Biochemist: The target is a DUSAM domain-containing protein from Archangiaceae: MDDRQQLAALALRVQQGYALELADDLRALLRRTAPTAALSEAETEEALKNPEGAEALMGMILSRFREAQSRFLHSMYRMTSLRDAGDLEGARQQMRDVLAVELVPQYRRMAEEQLRGLDGPAPES

The starting nanobody, numbered sequentially like the target, is: QVQLQESGGGLVQPGGSLRLSCAASGSTSSINLMGWYRQPPGKQREWVATIFSDGIISYADSVKGRFAISRDNAKNTVYLQMNDLKPEDTAVYYCNALGDGKMSWGQGTQVTVSS

The predicted pose of the binder on its target:
């Protein structure tokens, strides 16, 4: 059972016209998921003051993950193509470009893992 | 190590449909994402669709509304339902998976849409 899957399903229902109810289970879900999207406790609690804020927070969380996933996918494709062509520094730059803008901790860690995998025993000039 | 096996490619007329399958085996518990790329004749491989382990799905603009990716978690299998196929969809379709920092690729399955 994935909290983000629950949040995405709820966002779809709200988009289809269902009213968002800011009950304790939704508050808990948003408190659990917001930090995984690099949102602070203060930002989360401010948003939870009313249903409109909670809906905006839900959208922000999902948008950050959607953007992180898209950015990582496209950078992985470019990195792989560059590595296959022998351009190891260009391949490293693709992951550095992710880390320059990415806030979502999971996707920062994934980009760091890819960079470590590209670091060979011999330095490039 | 993750091994990937595609199936479901073939020859189809414009406007037709195909369903591709990709079964993952091996070290499947750490897969972060699975998806589909395609390589049209004489062109570079291009991204088509991805499903992440948390269930979030993303599509390339060129297939949005016509293709649907799905996953059977019990079988570690992803599917690509391709509807309203066009000659420009002709390509070798590759399944991929990212797990333990490593991208794995299938051998590909040919999809041919006759004009």
């Amino acid at each position: 059972m994935d909290d983000r899957q629950q949040l995405a399903a709820l966002a779809l229902r709200v988009q289809q016209g269902y009213a968002l109810e800011l009950a304790d289970d939704l508050r808990a879900l948003l408190r659990r998921t917001a930090p995984t999207a690099a949102l602070s406790e203060a930002e989360t609690e401010e948003a939870l003051k009313n249903p409109e804020g909670a809906e905006a927070l839900m959208g922000m969380i999902l948008s950050r993950f959607r953007e992180a996933q898209s950015r990582f996918l496209h950078s992985m494709y470019r990195m792989t193509s560059l590595r296959d062509a022998g351009d190891l520094e260009g391949a490293r730059q693709q992951m550095r470009d992710v880390l320059a803008v990415e806030l979502v901790p999971q996707y920062r860690r994934m980009a760091e893992e890819q960079l470590r995998g590209l670091d060979g025993p011999a330095p490039e000039s | 190590q993750v091994q990937l096996q595609e199936s479901g490619g073939g020859l189809v007329q414009p406007g037709g449909s195909l369903r591709l399958s990709c079964a993952a085996s091996g070290s499947t518990s750490s897969i972060n994402l699975m998806g589909w790329y395609r390589q049209p004749p004489g062109k570079q491989r291009e991204w088509v669709a991805t499903i992440f382990s948390d269930g979030i799905i993303s599509y390339a603009d060129s297939v949005k509304g016509r293709f649907a990716i799905s996953r059977d978690n019990a079988k570690n299998t992803v599917y690509l339902q391709m509807n309203d196929l066009k000659p420009e969809d002709t390509a070798v379709y590759y399944c991929n998976a990212l797990g333990d920092g490593k991208m794995s690729w299938g051998q590909g399955t040919q999809v041919t849409v006759s004009s």

Where do they meet?

Structural biologist: On a helical face of the target, where hydrophobic F72, L73, M76 and M110 lie among polar residues such as R4, Q69 and Q114. All structures and binding effects here come from a prediction model, not from laboratory tests.

Biochemist: With the starting nanobody as the reference, what does F52→I/I56→T do in CDR2?

Structural biologist: It is predicted to weaken binding greatly. F52 lies against target Q69, L73 and Y107, and I56 against Q69. The smaller replacements may cover too little, and no reliable pose emerges.

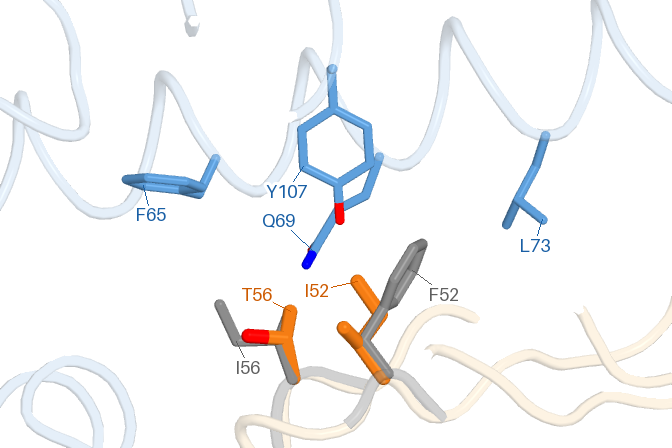
F52→I/I56→T overlaid on the reference pose near target Q69, L73 and Y107, with old side chains gray, new ones orange and target residues blue. In every panel, a dashed line is a polar contact in that particular model; the discussion ignores those that don't recur across predictions.

Biochemist: And G55→L/G101→D?

Structural biologist: Far less likely to bind, by the model. G55 grazes target Q5, and the backbone of G101, in CDR3, hydrogen-bonds to target Q114. The variant's placement is uncertain, and either mutation could be responsible.

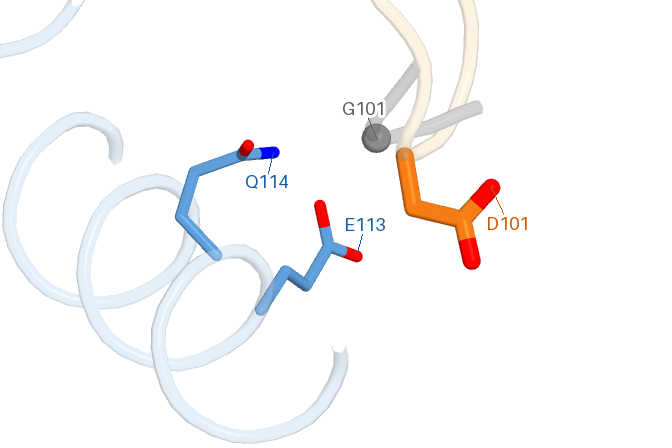
G101→D overlaid on the reference pose beside target E113 and Q114.

Biochemist: What about N32→Y/F52→L?

Structural biologist: Predicted binding weakens. N32, in CDR1, normally touches target M110, and leucine lacks the broad ring of F52. Without a dependable pose, the new contacts are unknown.

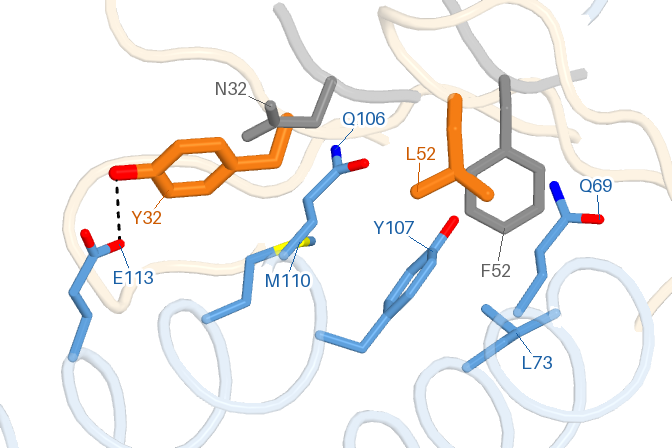
N32→Y/F52→L with target Q69, L73, Y107 and M110.

Biochemist: How does F52→W/G101→E fare?

Structural biologist: It is less likely to bind, by the model, which cannot settle its position. Tryptophan may crowd the space F52 fills, or glutamate, like the earlier aspartate, may be repelled by target E113.

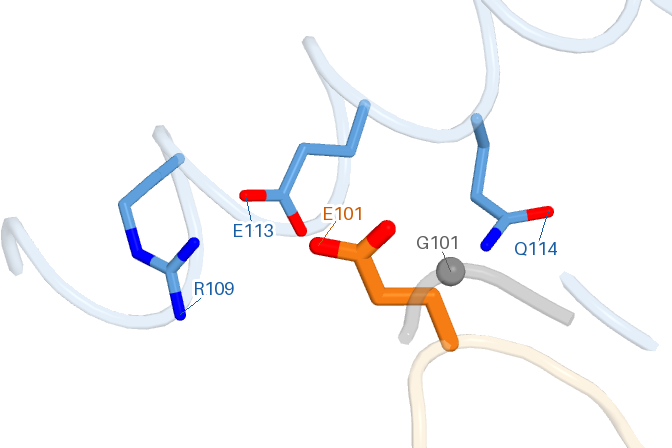
G101→E with target R109, E113 and Q114.

Biochemist: The next trial is L33→F/I56→F/L98→Y/M103→L.

Structural biologist: That is predicted to strengthen binding greatly, and becomes the reference. In CDR3, L98 touches just target F72, whereas Y98 also reaches M76, M110 and Q114, hydrogen-bonding to the last. Binder position 33 switches from target L73 to F72, F56 adds target R66 to Q69, and L103 stays against target M76. Binder S53 gains a backbone hydrogen bond to target Q5. Broader aromatic coverage probably helps, though no single mutation can take the credit.

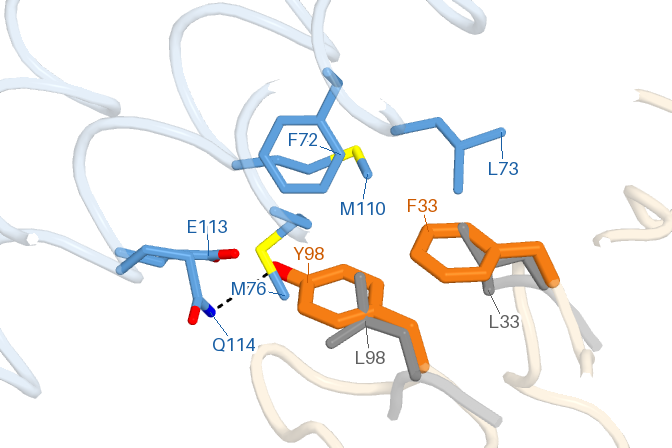
L98→Y and L33→F among target F72, L73, M76, M110 and Q114.

Biochemist: Then D54→F/K102→A?

Structural biologist: The model expects weaker binding. In this reference, D54 forms a salt bridge with target R66 and a hydrogen bond to Q69. Phenylalanine leans against target Q5 and Q69 but can make neither bond, which probably matters. Binder Y98 also loses its packing against target Q114. Position 102 has no lasting contact either way.

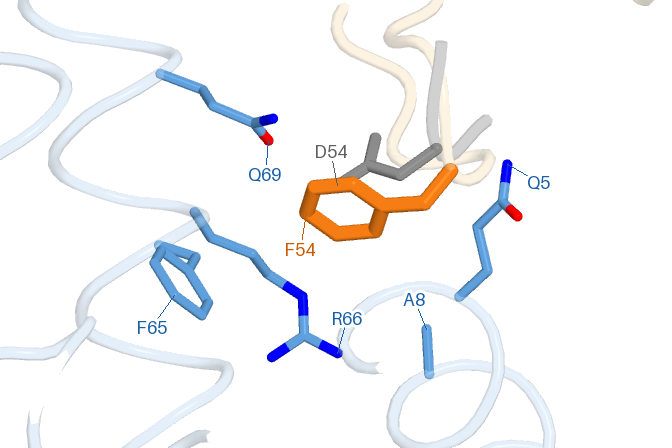
D54→F with target Q5, R66 and Q69.

Biochemist: What comes of F56→Y/G99→A?

Structural biologist: It is more likely to bind, by the model, so both mutations carry forward. Y56 meets target R66 and Q69 just as F56 does, and neither residue at 99 holds a contact. The contacts leave this gain unexplained.

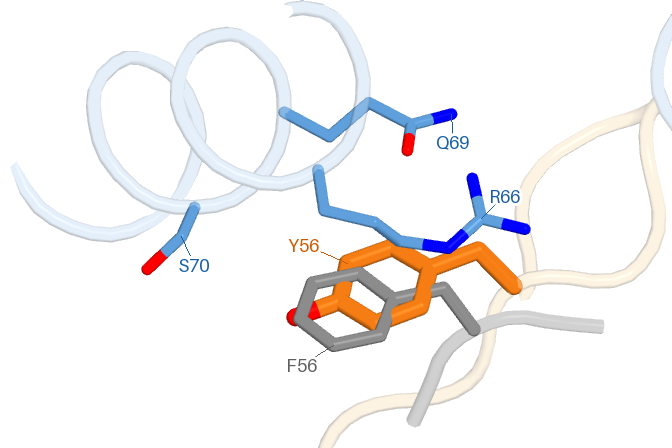
F56→Y beside target R66, Q69 and S70.

Biochemist: And F33→L/F52→V/S53→R/D54→L?

Structural biologist: Predicted binding drops sharply, with no trustworthy pose. This removes the rings facing target F72 and L73, and the acid now paired with both target R4 and R66. Arginine at 53, near target Q5, may also bring unwelcome positive charge.

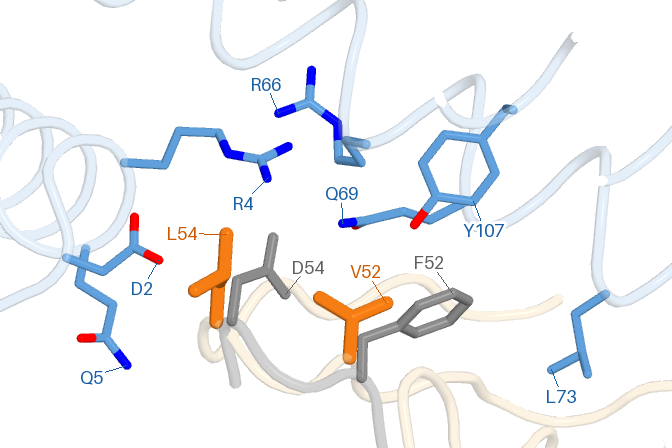
D54→L and F52→V with target R4, R66, Q69 and L73.

Biochemist: What about N32→Y/F52→Q/S53→N/D54→Y?

Structural biologist: By the model, it is much less likely to bind. The reference's N32 hydrogen-bonds to target Y107, and that residue is replaced along with the F52 ring and D54 charge. The pose is too uncertain to apportion blame.

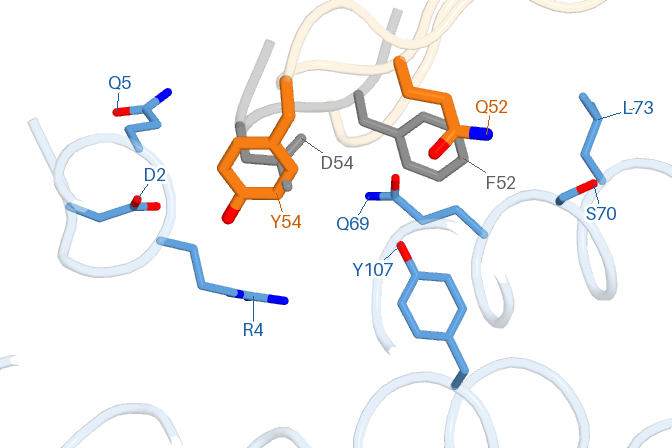
D54→Y and F52→Q with target R4, Q69, L73 and Y107.

Biochemist: And the more conservative F52→L/D54→N?

Structural biologist: It is predicted to weaken binding severely, and no convincing complex forms. Asparagine keeps aspartate's shape but cannot form salt bridges with target R4 and R66. Still, the lost F52 ring could matter as much.

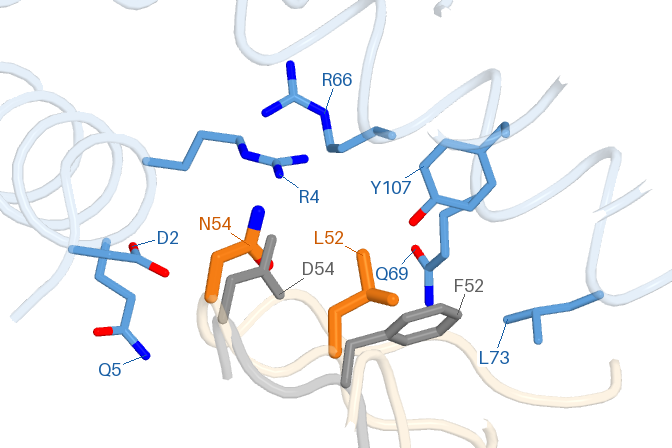
D54→N and F52→L with target R4, R66, Q69 and L73.

Biochemist: How about S58→L/L103→M?

Structural biologist: This pair is predicted to strengthen binding and becomes the reference. In CDR2, S58 only brushes target L73, while leucine rests against both S70 and L73. Binder F33 now reaches target L73 too. The restored M103 has less contact with target M76 than leucine has, so fuller burial of target L73 seems the likelier cause.

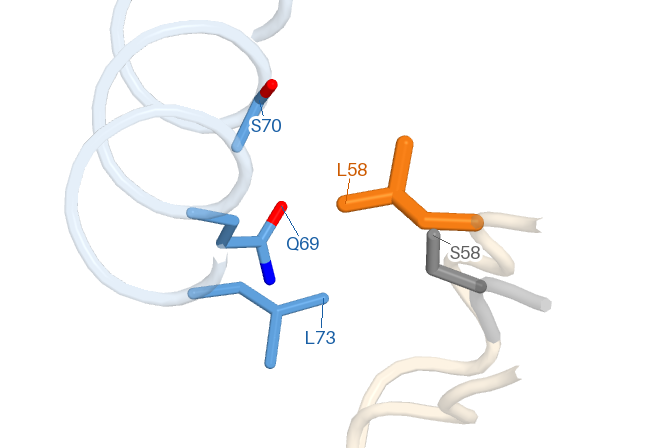
S58→L beside target Q69, S70 and L73.

Biochemist: Next, F33→L/F52→W/Y56→F/Y98→G.

Structural biologist: Far less likely to bind, by the model, and it cannot be placed reliably. Glycine removes the side chain spanning target F72, M76, M110 and Q114, while the other mutations alter rings facing target R66, Q69, F72 and L73.

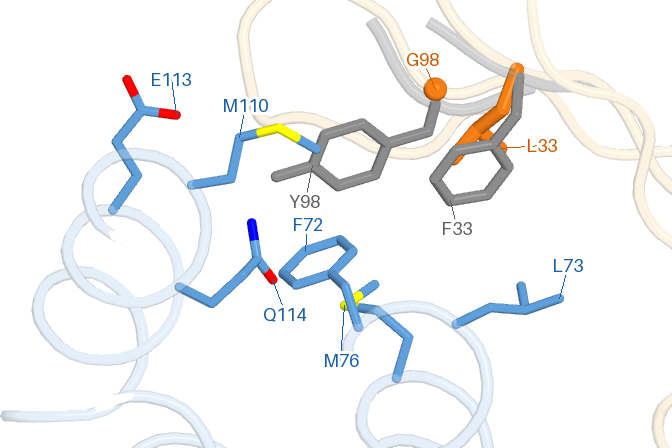
Y98→G and F33→L overlaid on the reference pose near target F72, L73, M76 and Q114.

Biochemist: What does D54→S/G101→T do?

Structural biologist: It weakens predicted binding. Serine keeps the hydrogen bond to target Q69 but loses the R66 salt bridge and R4 contact. Threonine retains the backbone bond to target Q114 and touches E113. The pose shifts, and although binder W105 gains target Y77, framework residues Q44, R45 and W47 lose target S81, D84 and Y77, respectively.

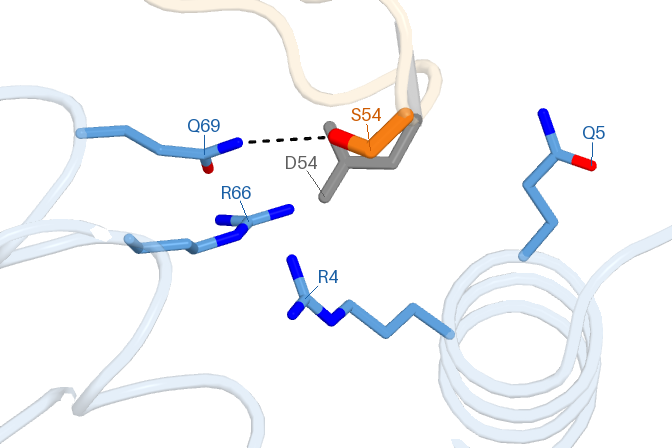
D54→S with target R4, R66 and Q69.

Biochemist: And F52→H/Y98→R?

Structural biologist: The model expects much weaker binding and finds no firm pose. Both replacements are more polar, which probably suits neither target L73, beside position 52, nor the F72, M76 and M110 patch beside 98.

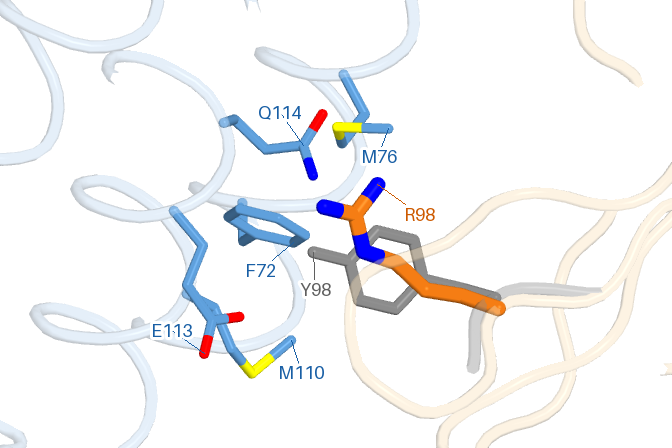
Y98→R overlaid on the reference pose near target F72, M76, M110 and Q114.

Biochemist: What about F52→Q/Y56→M?

Structural biologist: Binding is predicted to weaken greatly. Q52 leaves target L73 and only skims Q69 and Y107, while M56 gives up target R66 and Q69 for a glancing touch on F65. Binder N32 and Q44 lose their hydrogen bonds, and Y98 its packing against target Q114. Flexible chains seem poor substitutes for these rings.

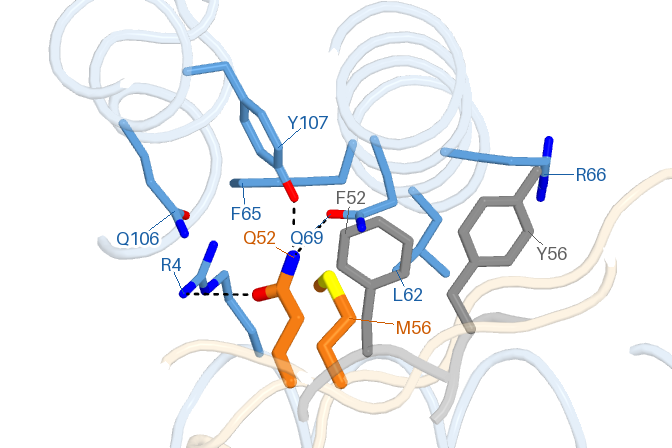
F52→Q/Y56→M with target F65, R66, Q69 and Y107.

Biochemist: Then T50→Y/F52→L/Y56→F/Y98→H?

Structural biologist: By the model, far less likely to bind, with its placement unresolved. Tyrosine may be too bulky where T50 meets target L73, and histidine may not match the reach of Y98, but these effects cannot be separated from the other mutations.

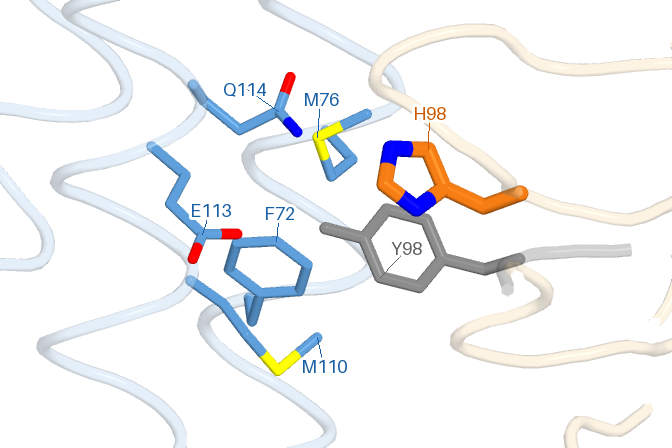
Y98→H with target F72, M76, M110 and Q114.

Biochemist: And F52→Y/Y98→V?

Structural biologist: Predicted binding falls steeply. Y52 hydrogen-bonds to the backbone of target Q69 but leaves L73, and V98, apparently too short, keeps none of the tyrosine's contacts. Binder W105 picks up target Y77, but N32 and Q44 lose their hydrogen bonds and R45 its salt bridge.

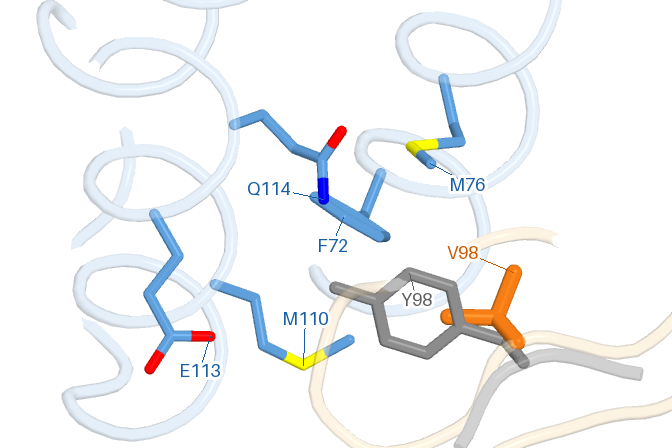
Y98→V with target F72, M76, M110 and Q114.

Biochemist: Which design is best overall?

Structural biologist: The one carrying L33→F/I56→Y/S58→L/L98→Y/G99→A. It is far more likely to bind than the start, by the model, and its predicted interface is confident: QVQLQESGGGLVQPGGSLRLSCAASGSTSSINFMGWYRQPPGKQREWVATIFSDGYILYADSVKGRFAISRDNAKNTVYLQMNDLKPEDTAVYYCNAYADGKMSWGQGTQVTVSS

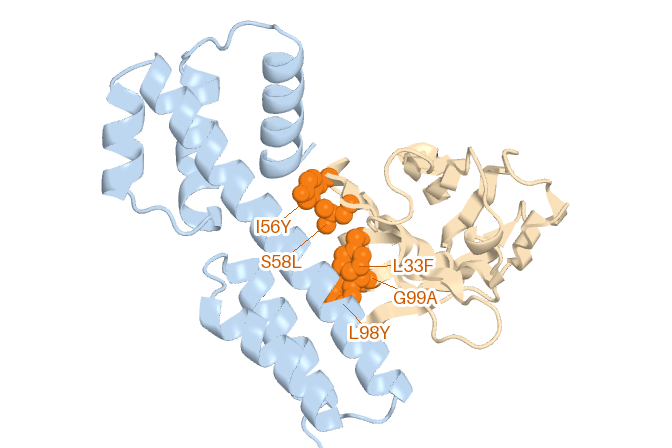
The final complex, with the target pale blue, the binder pale orange and side chains differing from the start as orange spheres.

Biochemist: So what does this target want from a binder?

Structural biologist: The predictions favor a well-covered hydrophobic center. Binder F33, W47, T50, F52 and L58 surround target L73, while tyrosine at 98 spans target F72, M76 and M110 and hydrogen-bonds to Q114. They also favor an aromatic ring at 56 against target R66 and Q69, and aspartate at 54 near those residues and R4. Around the edge, binder N32, Q44, R45 and G101 make polar links to target Y107, S81, D84 and Q114, respectively.

They argue against replacing F52 or Y98, removing the charge at 54, or putting an acid at 101, since every such variant fares worse in the model. Those mutations always come with others, so each individual role remains an inference.